# Design review: a minibinder for a Roseobacter acylphosphatase

The starting design was a 90-residue minibinder that laid its fourth strand and second helix against a largely helical patch of acylphosphatase from an uncultured Roseobacter species.

Target sequence: MTCGAILTLTGQLSAESALPWIHHRGQLLNLAGWVRREDDQTIRMALAGPEPLIEAMEIACSLGPGDVLVDTITRARHTFDEKPDTFVML

Starting binder: SLEEEYREKLERFIRDMGLDVRSPSLEATEIRGGVRVDFDLEFRNNVRVRARMDVRDGQIVSADIVVEGPEEGRDEAKVMAAEAMAYLAQ

Folding the sequences together gives this model.
């Protein structure tokens, strides 16, 4: 069953490699949706896929790459107007 | 056989990701319109993952991951299992 979620990562996320790293993790999980940097402390993503894979994405982000610090992750339910096919970096 | 093909993919994933696992196992069962894949990974830190997914038309339509063992390392194991699922389904 495909679920929709918005994840908001807050922390010390200014490293230029952070957004590409997160994008890659979502691709490895074959999730669809988008990921976008909002500022140096906030990255947001919308995910579509099986619930366990979305949970895995949340966990992967909390572990993070070594050059960032993720303080909190919030999750909210999200409904896509149309089911996305790919995971895009905006 | 289909099961042997999935086993070879899992072995490749384990090798490519450098996973230190004992006695990995996999079963593949035909289901209506697709295949059910069950796999079991036991890591050397005694964390164990049991995962099931149903795949139809190259898409994961359902998935479940159960993680057992020492609390340390469970998050990493769950992420690895989810990535393995996505890899196997491609």
């Amino acid at each position: 069953m495909t679920c929709g979620a918005i994840l908001t990562l807050t922390g010390q996320l200014s490293a230029e490699s952070a957004l590409p790293w997160i994008h890659h993790r979502g691709q490895l999980l074959n999730l669809a949706g988008w990921v976008r940097r909002e500022d140096d402390q906030t990255i947001r993503m919308a995910l579509a896929g099986p619930e366990p894979l979305i949970e895995a994405m949340e966990i992967a982000c909390s572990l993070g790459p070594g050059d960032v610090l993720v303080d909190t992750i919030t999750r909210a339910r999200h409904t896509f107007d149309e089911k996305p096919d790919t995971f895009v970096m905006l | 056989s289909l099961e042997e093909e999935y086993r070879e993919k899992l072995e490749r994933f384990i090798r490519d990701m450098g996973l230190d696992v004992r006695s990995p196992s996999l079963e593949a069962t035909e289901i209506r319109g697709g295949v059910r894949v069950d796999f079991d990974l036991e890591f050397r830190n005694n964390v164990r993952v049991r995962a099931r997914m149903d795949v139809r038309d190259g898409q994961i339509v359902s998935a479940d991951i159960v993680v057992e063992g020492p609390e340390e390392g469970r998050d990493e194991a769950k992420v690895m299992a989810a990535e393995a699922m996505a890899y196997l389904a491609q």

Along strand 4, binder Ile60 rested on target Pro50, Ala63 and Ile65 met target Pro52, and Val61 made a backbone hydrogen bond with target Met1. Helix 2 covered the target's Leu28, Leu29, Ile59, Ala60 and Leu63, with salt bridges from binder Lys78 to target Glu55 and from binder Glu83 to target Arg25.

All structures and binding effects here were computed with a model, not measured. Each step mutated the binder and compared the result with the reference, the best design up to then.

## 1. Strand 4 and early helix 2

In Asp64→Arg/Gly73→Glu/Asp75→Glu/Met80→Glu, Asp75 had rested on target Ile59 and Asp64 had grazed target Pro52; the other two lacked steady contacts. The set was predicted to be tolerated, and the reference stayed. Arg64 and Glu75 kept the old contacts, though binder Glu76 left target Leu63. The new charges found no partners, which may explain the indifference.

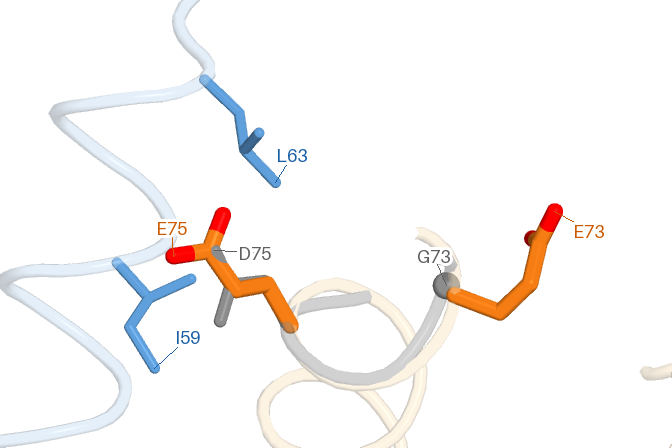
Asp75→Glu and Gly73→Glu near target Ile59 and Leu63, with old side chains gray, new ones orange and target residues blue. Here and below, any dashes link polar atoms that lie close in one sampled model; the text counts only contacts that most of the models share.

## 2. Helix 1 and strands 1 and 3

Glu5→Leu/Lys9→Arg/Glu27→Arg/Asp54→Glu changed residues with no steady target contact. Predicted binding was essentially unchanged, so the reference stood. The replacements also stayed clear of the interface.

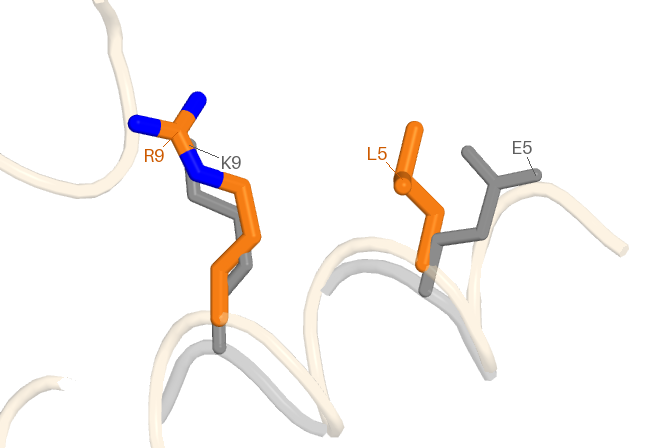
Glu5→Leu and Lys9→Arg, with no target residue close enough to draw.

## 3. Positions 64, 79, 82 and 90

Asp64→Ser/Val79→Lys/Ala82→Asp/Gln90→Arg replaced a valine seated on target Ile59 and Ala60, and an alanine just reaching target Leu29, Leu53 and Ala56. Asp64 and Gln90 had only brushed the target. The combination was predicted to be severely damaging and was dropped. No reliable complex emerged, plausibly because the charges at 79 and 82 faced nonpolar surface, where shedding water is costly.

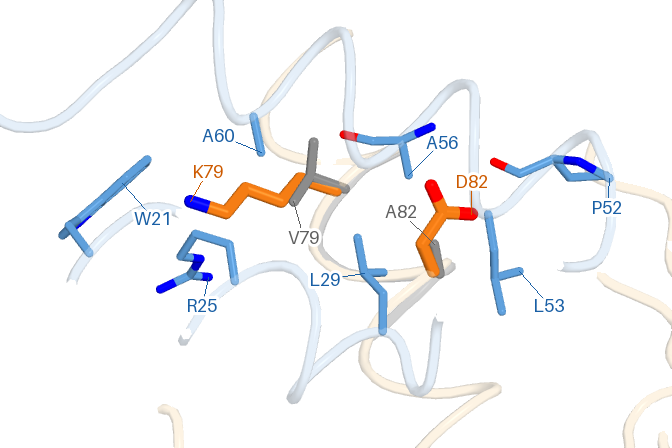
Val79→Lys and Ala82→Asp, overlaid on the earlier pose, with target residues including Leu29, Ala56 and Ala60.

## 4. The middle of strand 4

Val61→Ser/Ser62→Leu altered the backbone partner of target Met1 and a neighbor that skimmed it. By the model, the variant was about as likely to bind, and the reference remained. Ser61 lost the hydrogen bond and Leu62 made no steady contact, suggesting that the bond was dispensable.

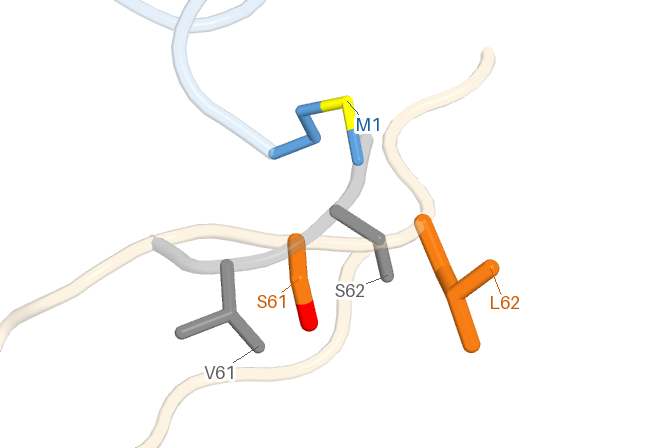
Val61→Ser and Ser62→Leu beside target Met1.

## 5. Positions 61 and 86

Before Val61→Glu/Ala86→Gly, the valine was hydrogen-bonded to target Met1 and the alanine leaned on target Leu29. The pair was predicted to be advantageous and became the reference.

Glu61 kept the backbone bond, while Gly86 only skimmed target Leu28 and Asn30. Binder Ile60 moved from target Pro50 to Asn30 and Leu53, gaining a backbone hydrogen bond to Asn30. Binder Ala63 lost target Pro52, and Glu76 lost target Leu63. Removing a methyl group may have let the binder settle differently, but neither mutation was tested alone.

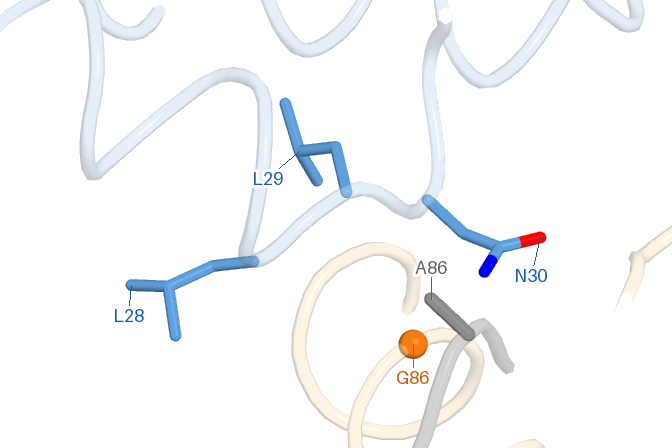
Ala86→Gly beside target Leu28, Leu29 and Asn30.

## 6. Positions 59 and 83

Gln59→Glu/Glu83→Lys changed a glutamine lightly touching target Asn30 and Asp85, and the glutamate paired with target Arg25. This was predicted to weaken binding greatly and was not kept. Glu59 formed a salt bridge with the target's Lys83, but the binder's own Lys83 now sat near target Arg25. Repulsion there probably outweighed the new pairing.

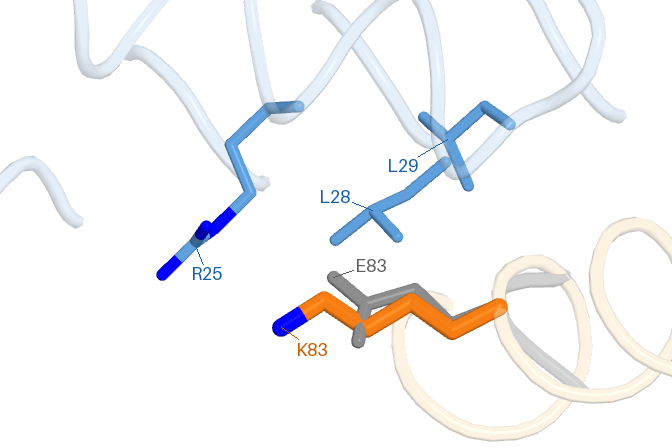
Glu83→Lys near target Arg25, Leu28 and Leu29.

## 7. Positions 59, 75, 82 and 83

Gln59→Ser/Asp75→Met/Ala82→Trp/Glu83→Tyr replaced the residues meeting target Ile59 (Asp75) and Arg25 (Glu83), along with two that made light contacts. The model found the variant much less likely to bind, and it was set aside. Its placement was uncertain; tryptophan may have been too large for the space at 82.

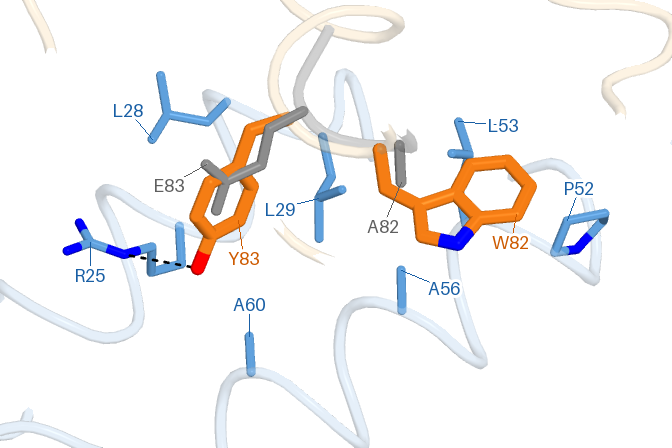
Glu83→Tyr and Ala82→Trp among target residues including Arg25, Leu29 and Leu53.

## 8. Positions 59, 63, 78 and 83

Gln59→Gly/Ala63→Arg/Lys78→Ala/Glu83→Ser changed the lightly engaged glutamine, an alanine against target Pro50, and the partners of target Glu55 and Arg25. The prediction was heavily damaging, leaving the reference in place. The model could not dock the variant convincingly. Arginine may have crowded the proline, while the short replacements gave up both salt bridges.

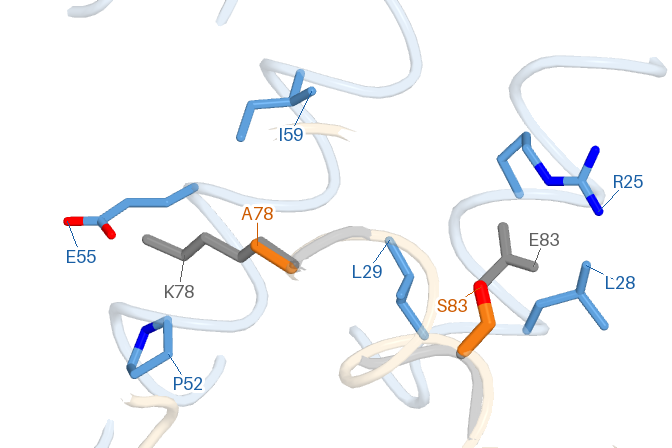
Glu83→Ser and Lys78→Ala, overlaid on the earlier pose, with target residues including Arg25 and Glu55.

## 9. Strand 2 and position 75

Val35→Ile/Asp75→Glu lengthened a residue away from the interface and one lying on target Ile59. Binding was predicted to weaken, so neither was retained. Glu75 still met Ile59, and binder Lys78 added packing against target Glu55. These contacts do not explain the decline, and Glu75 had been tolerated in step 1.

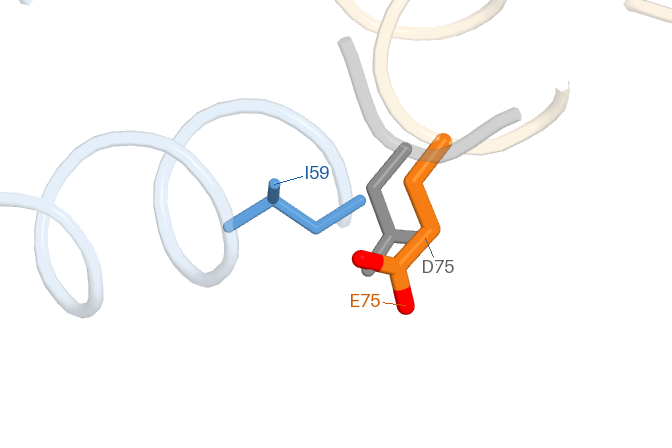
Asp75→Glu beside target Ile59.

## 10. The C-terminal end

In Gly86→Tyr/Gln90→Ser, the glycine had grazed target Leu28 and Asn30, while the glutamine had no steady partner. The pair was much less likely to bind, by the model, and was discarded. No dependable pose was found, perhaps because a ring could not fit where glycine had approached the target.

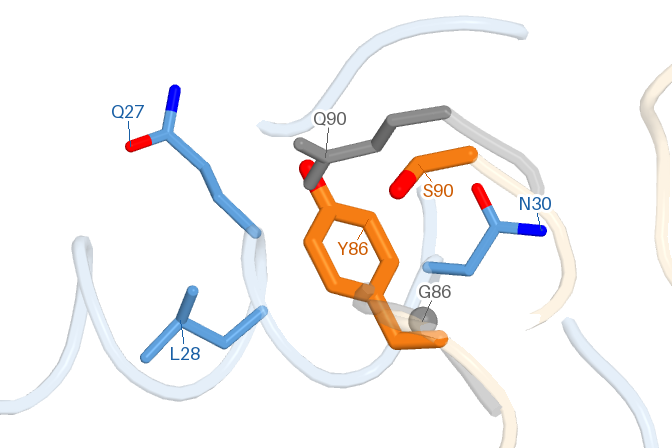
Gly86→Tyr and Gln90→Ser near target Gln27, Leu28 and Asn30.

## 11. Along helix 2

Lys78→Leu/Val79→Arg/Ala82→Leu/Tyr87→Lys replaced the partners of target Glu55 and Ile59, plus two residues at the fringes of target Leu29 and Leu28. The set was predicted to weaken binding sharply and went no further. The complex was poorly defined. As in step 3, a charge at 79 and a larger residue at 82 were plausible causes.

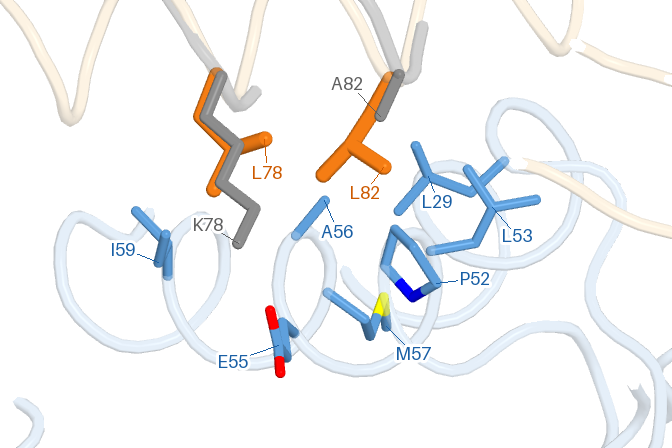
Lys78→Leu and Ala82→Leu, overlaid on the earlier pose, with target residues including Leu53, Glu55 and Ile59.

## 12. Positions 59 and 83 again

Gln59→Arg/Glu83→Gln revisited the residues near target Asp85 and Arg25. It was predicted to be tolerated, without displacing the reference. Gln83 only brushed target Arg25, Leu28 and Leu29, while Arg59 lay against target Asp85 and formed a salt bridge. The new ion pair may have offset the lost one, and glutamine avoided the repulsion suspected in step 6.

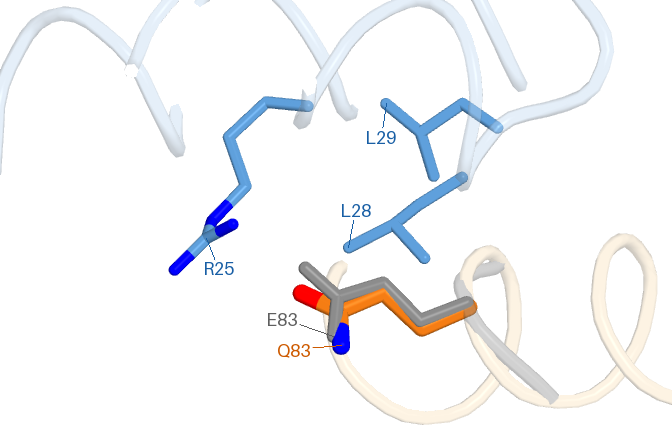
Glu83→Gln near target Arg25, Leu28 and Leu29.

## 13. Positions 63, 65, 75 and 86

Ala63→Trp/Ile65→Ala/Asp75→Trp/Gly86→Leu changed residues that met target Pro50, Pro52, Ile59 and, faintly, Leu28 and Asn30, respectively. A large loss of binding was predicted, and the reference held. The variant had no trustworthy pose. Added bulk at 63 or 86 may have pushed the surfaces apart, while alanine offered Pro52 less cover.

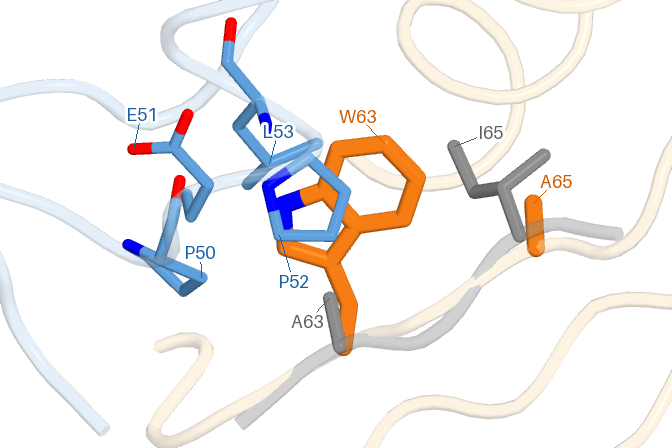
Ala63→Trp and Ile65→Ala, overlaid on the earlier pose, with target Pro50, Glu51, Pro52 and Leu53.

## 14. Position 60 and helix 2

Ile60→Val/Lys78→Pro/Ala82→Val/Glu83→Ser altered the contact with target Asn30 and Leu53, both salt-bridging residues and the alanine near target Ala56. This was predicted to be very damaging and was rejected. No bound arrangement was convincing. Proline lacks the amide hydrogen a helix needs and may have distorted helix 2, though the other mutations could have contributed.

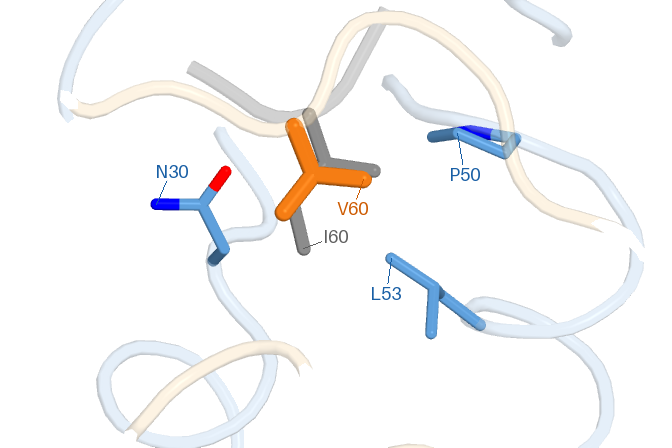
Ile60→Val, overlaid on the earlier pose, with target Asn30, Pro50 and Leu53.

## 15. Positions 60 and 82

Ile60→Gly/Ala82→Val changed two residues facing target Leu53, the first also bonded through its backbone to target Asn30. The model rated the pair far less likely to bind, so it was not adopted. It could not be placed reliably. Glycine probably removed packing and loosened the strand, and branched valine may have crowded position 82.

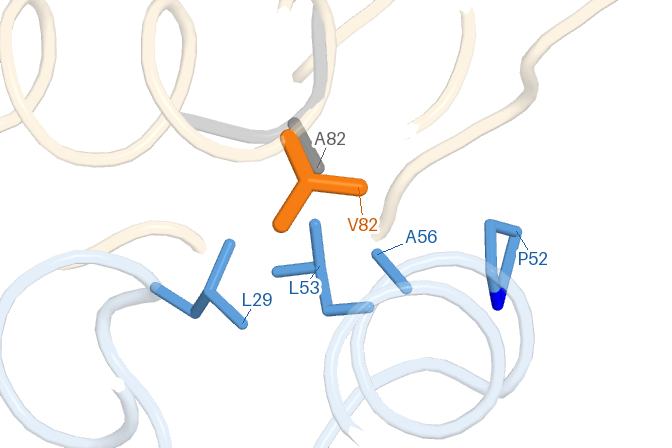
Ala82→Val, overlaid on the earlier pose, with target Leu29, Pro52, Leu53 and Ala56.

## 16. Positions 59, 60, 76 and 78

In Gln59→Lys/Ile60→Val/Glu76→Lys/Lys78→Phe, Gln59 had skimmed target Asn30 and Asp85, Ile60 had engaged target Asn30 and Leu53, and Lys78 had paired with target Glu55. Glu76 had no steady contact. The set was predicted to strengthen binding and became the reference.

Phe78 traded the salt bridge for packing across target Pro52, Glu55, Ala56 and Ile59. Lys59 hydrogen-bonded to the backbone of target Asp85, Val60 kept its predecessor's contacts and added target Pro50, and Lys76 stayed free. Elsewhere, binder Ala63 regained target Pro52, Glu83 met target Leu29, and Gln90 bonded to the backbone of target Gln27. Burying nonpolar surface under the ring was a plausible source of the gain, but no mutation was isolated.

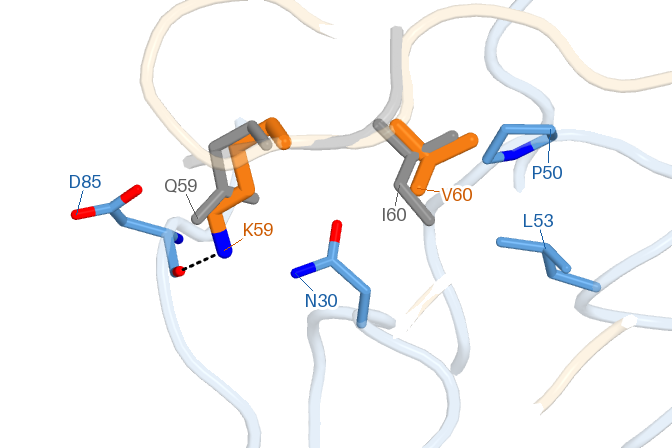
Ile60→Val and Gln59→Lys with target Asn30, Pro50, Leu53 and Asp85.

## The resulting design

The best design, from step 16, carried Gln59→Lys/Ile60→Val/Val61→Glu/Glu76→Lys/Lys78→Phe/Ala86→Gly. It had a confidently modelled interface and was predicted to bind far better than the start.

Final binder: SLEEEYREKLERFIRDMGLDVRSPSLEATEIRGGVRVDFDLEFRNNVRVRARMDVRDGKVESADIVVEGPEEGRDKAFVMAAEAMGYLAQ

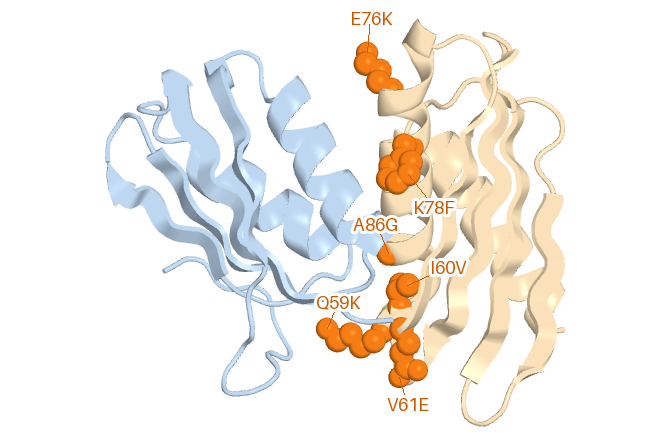
The final complex, with the target pale blue, the binder pale orange and side chains that differ from the start as orange spheres.

## What this target wants

The predictions favor nonpolar cover for the target's Pro50, Pro52, Leu53, Ala56, Ile59 and Ala60. On the binder, that means valine or isoleucine at 60, alanine at 63, isoleucine at 65, phenylalanine at 78 and valine at 79, with small residues at 82 and 86.

Around the rim, they favor binder backbone hydrogen bonds from 58 and 60 to target Asn30, and lysine or arginine at 59 toward target Asp85. Glutamate at 83 suits target Arg25, although glutamine was tolerated alongside Arg59.

The predictions argue against a positive charge at 79 or 83, bulk at 63, 82 or 86, glycine at 60 and proline within helix 2. All of these were tested alongside other mutations, so each warning remains an inference.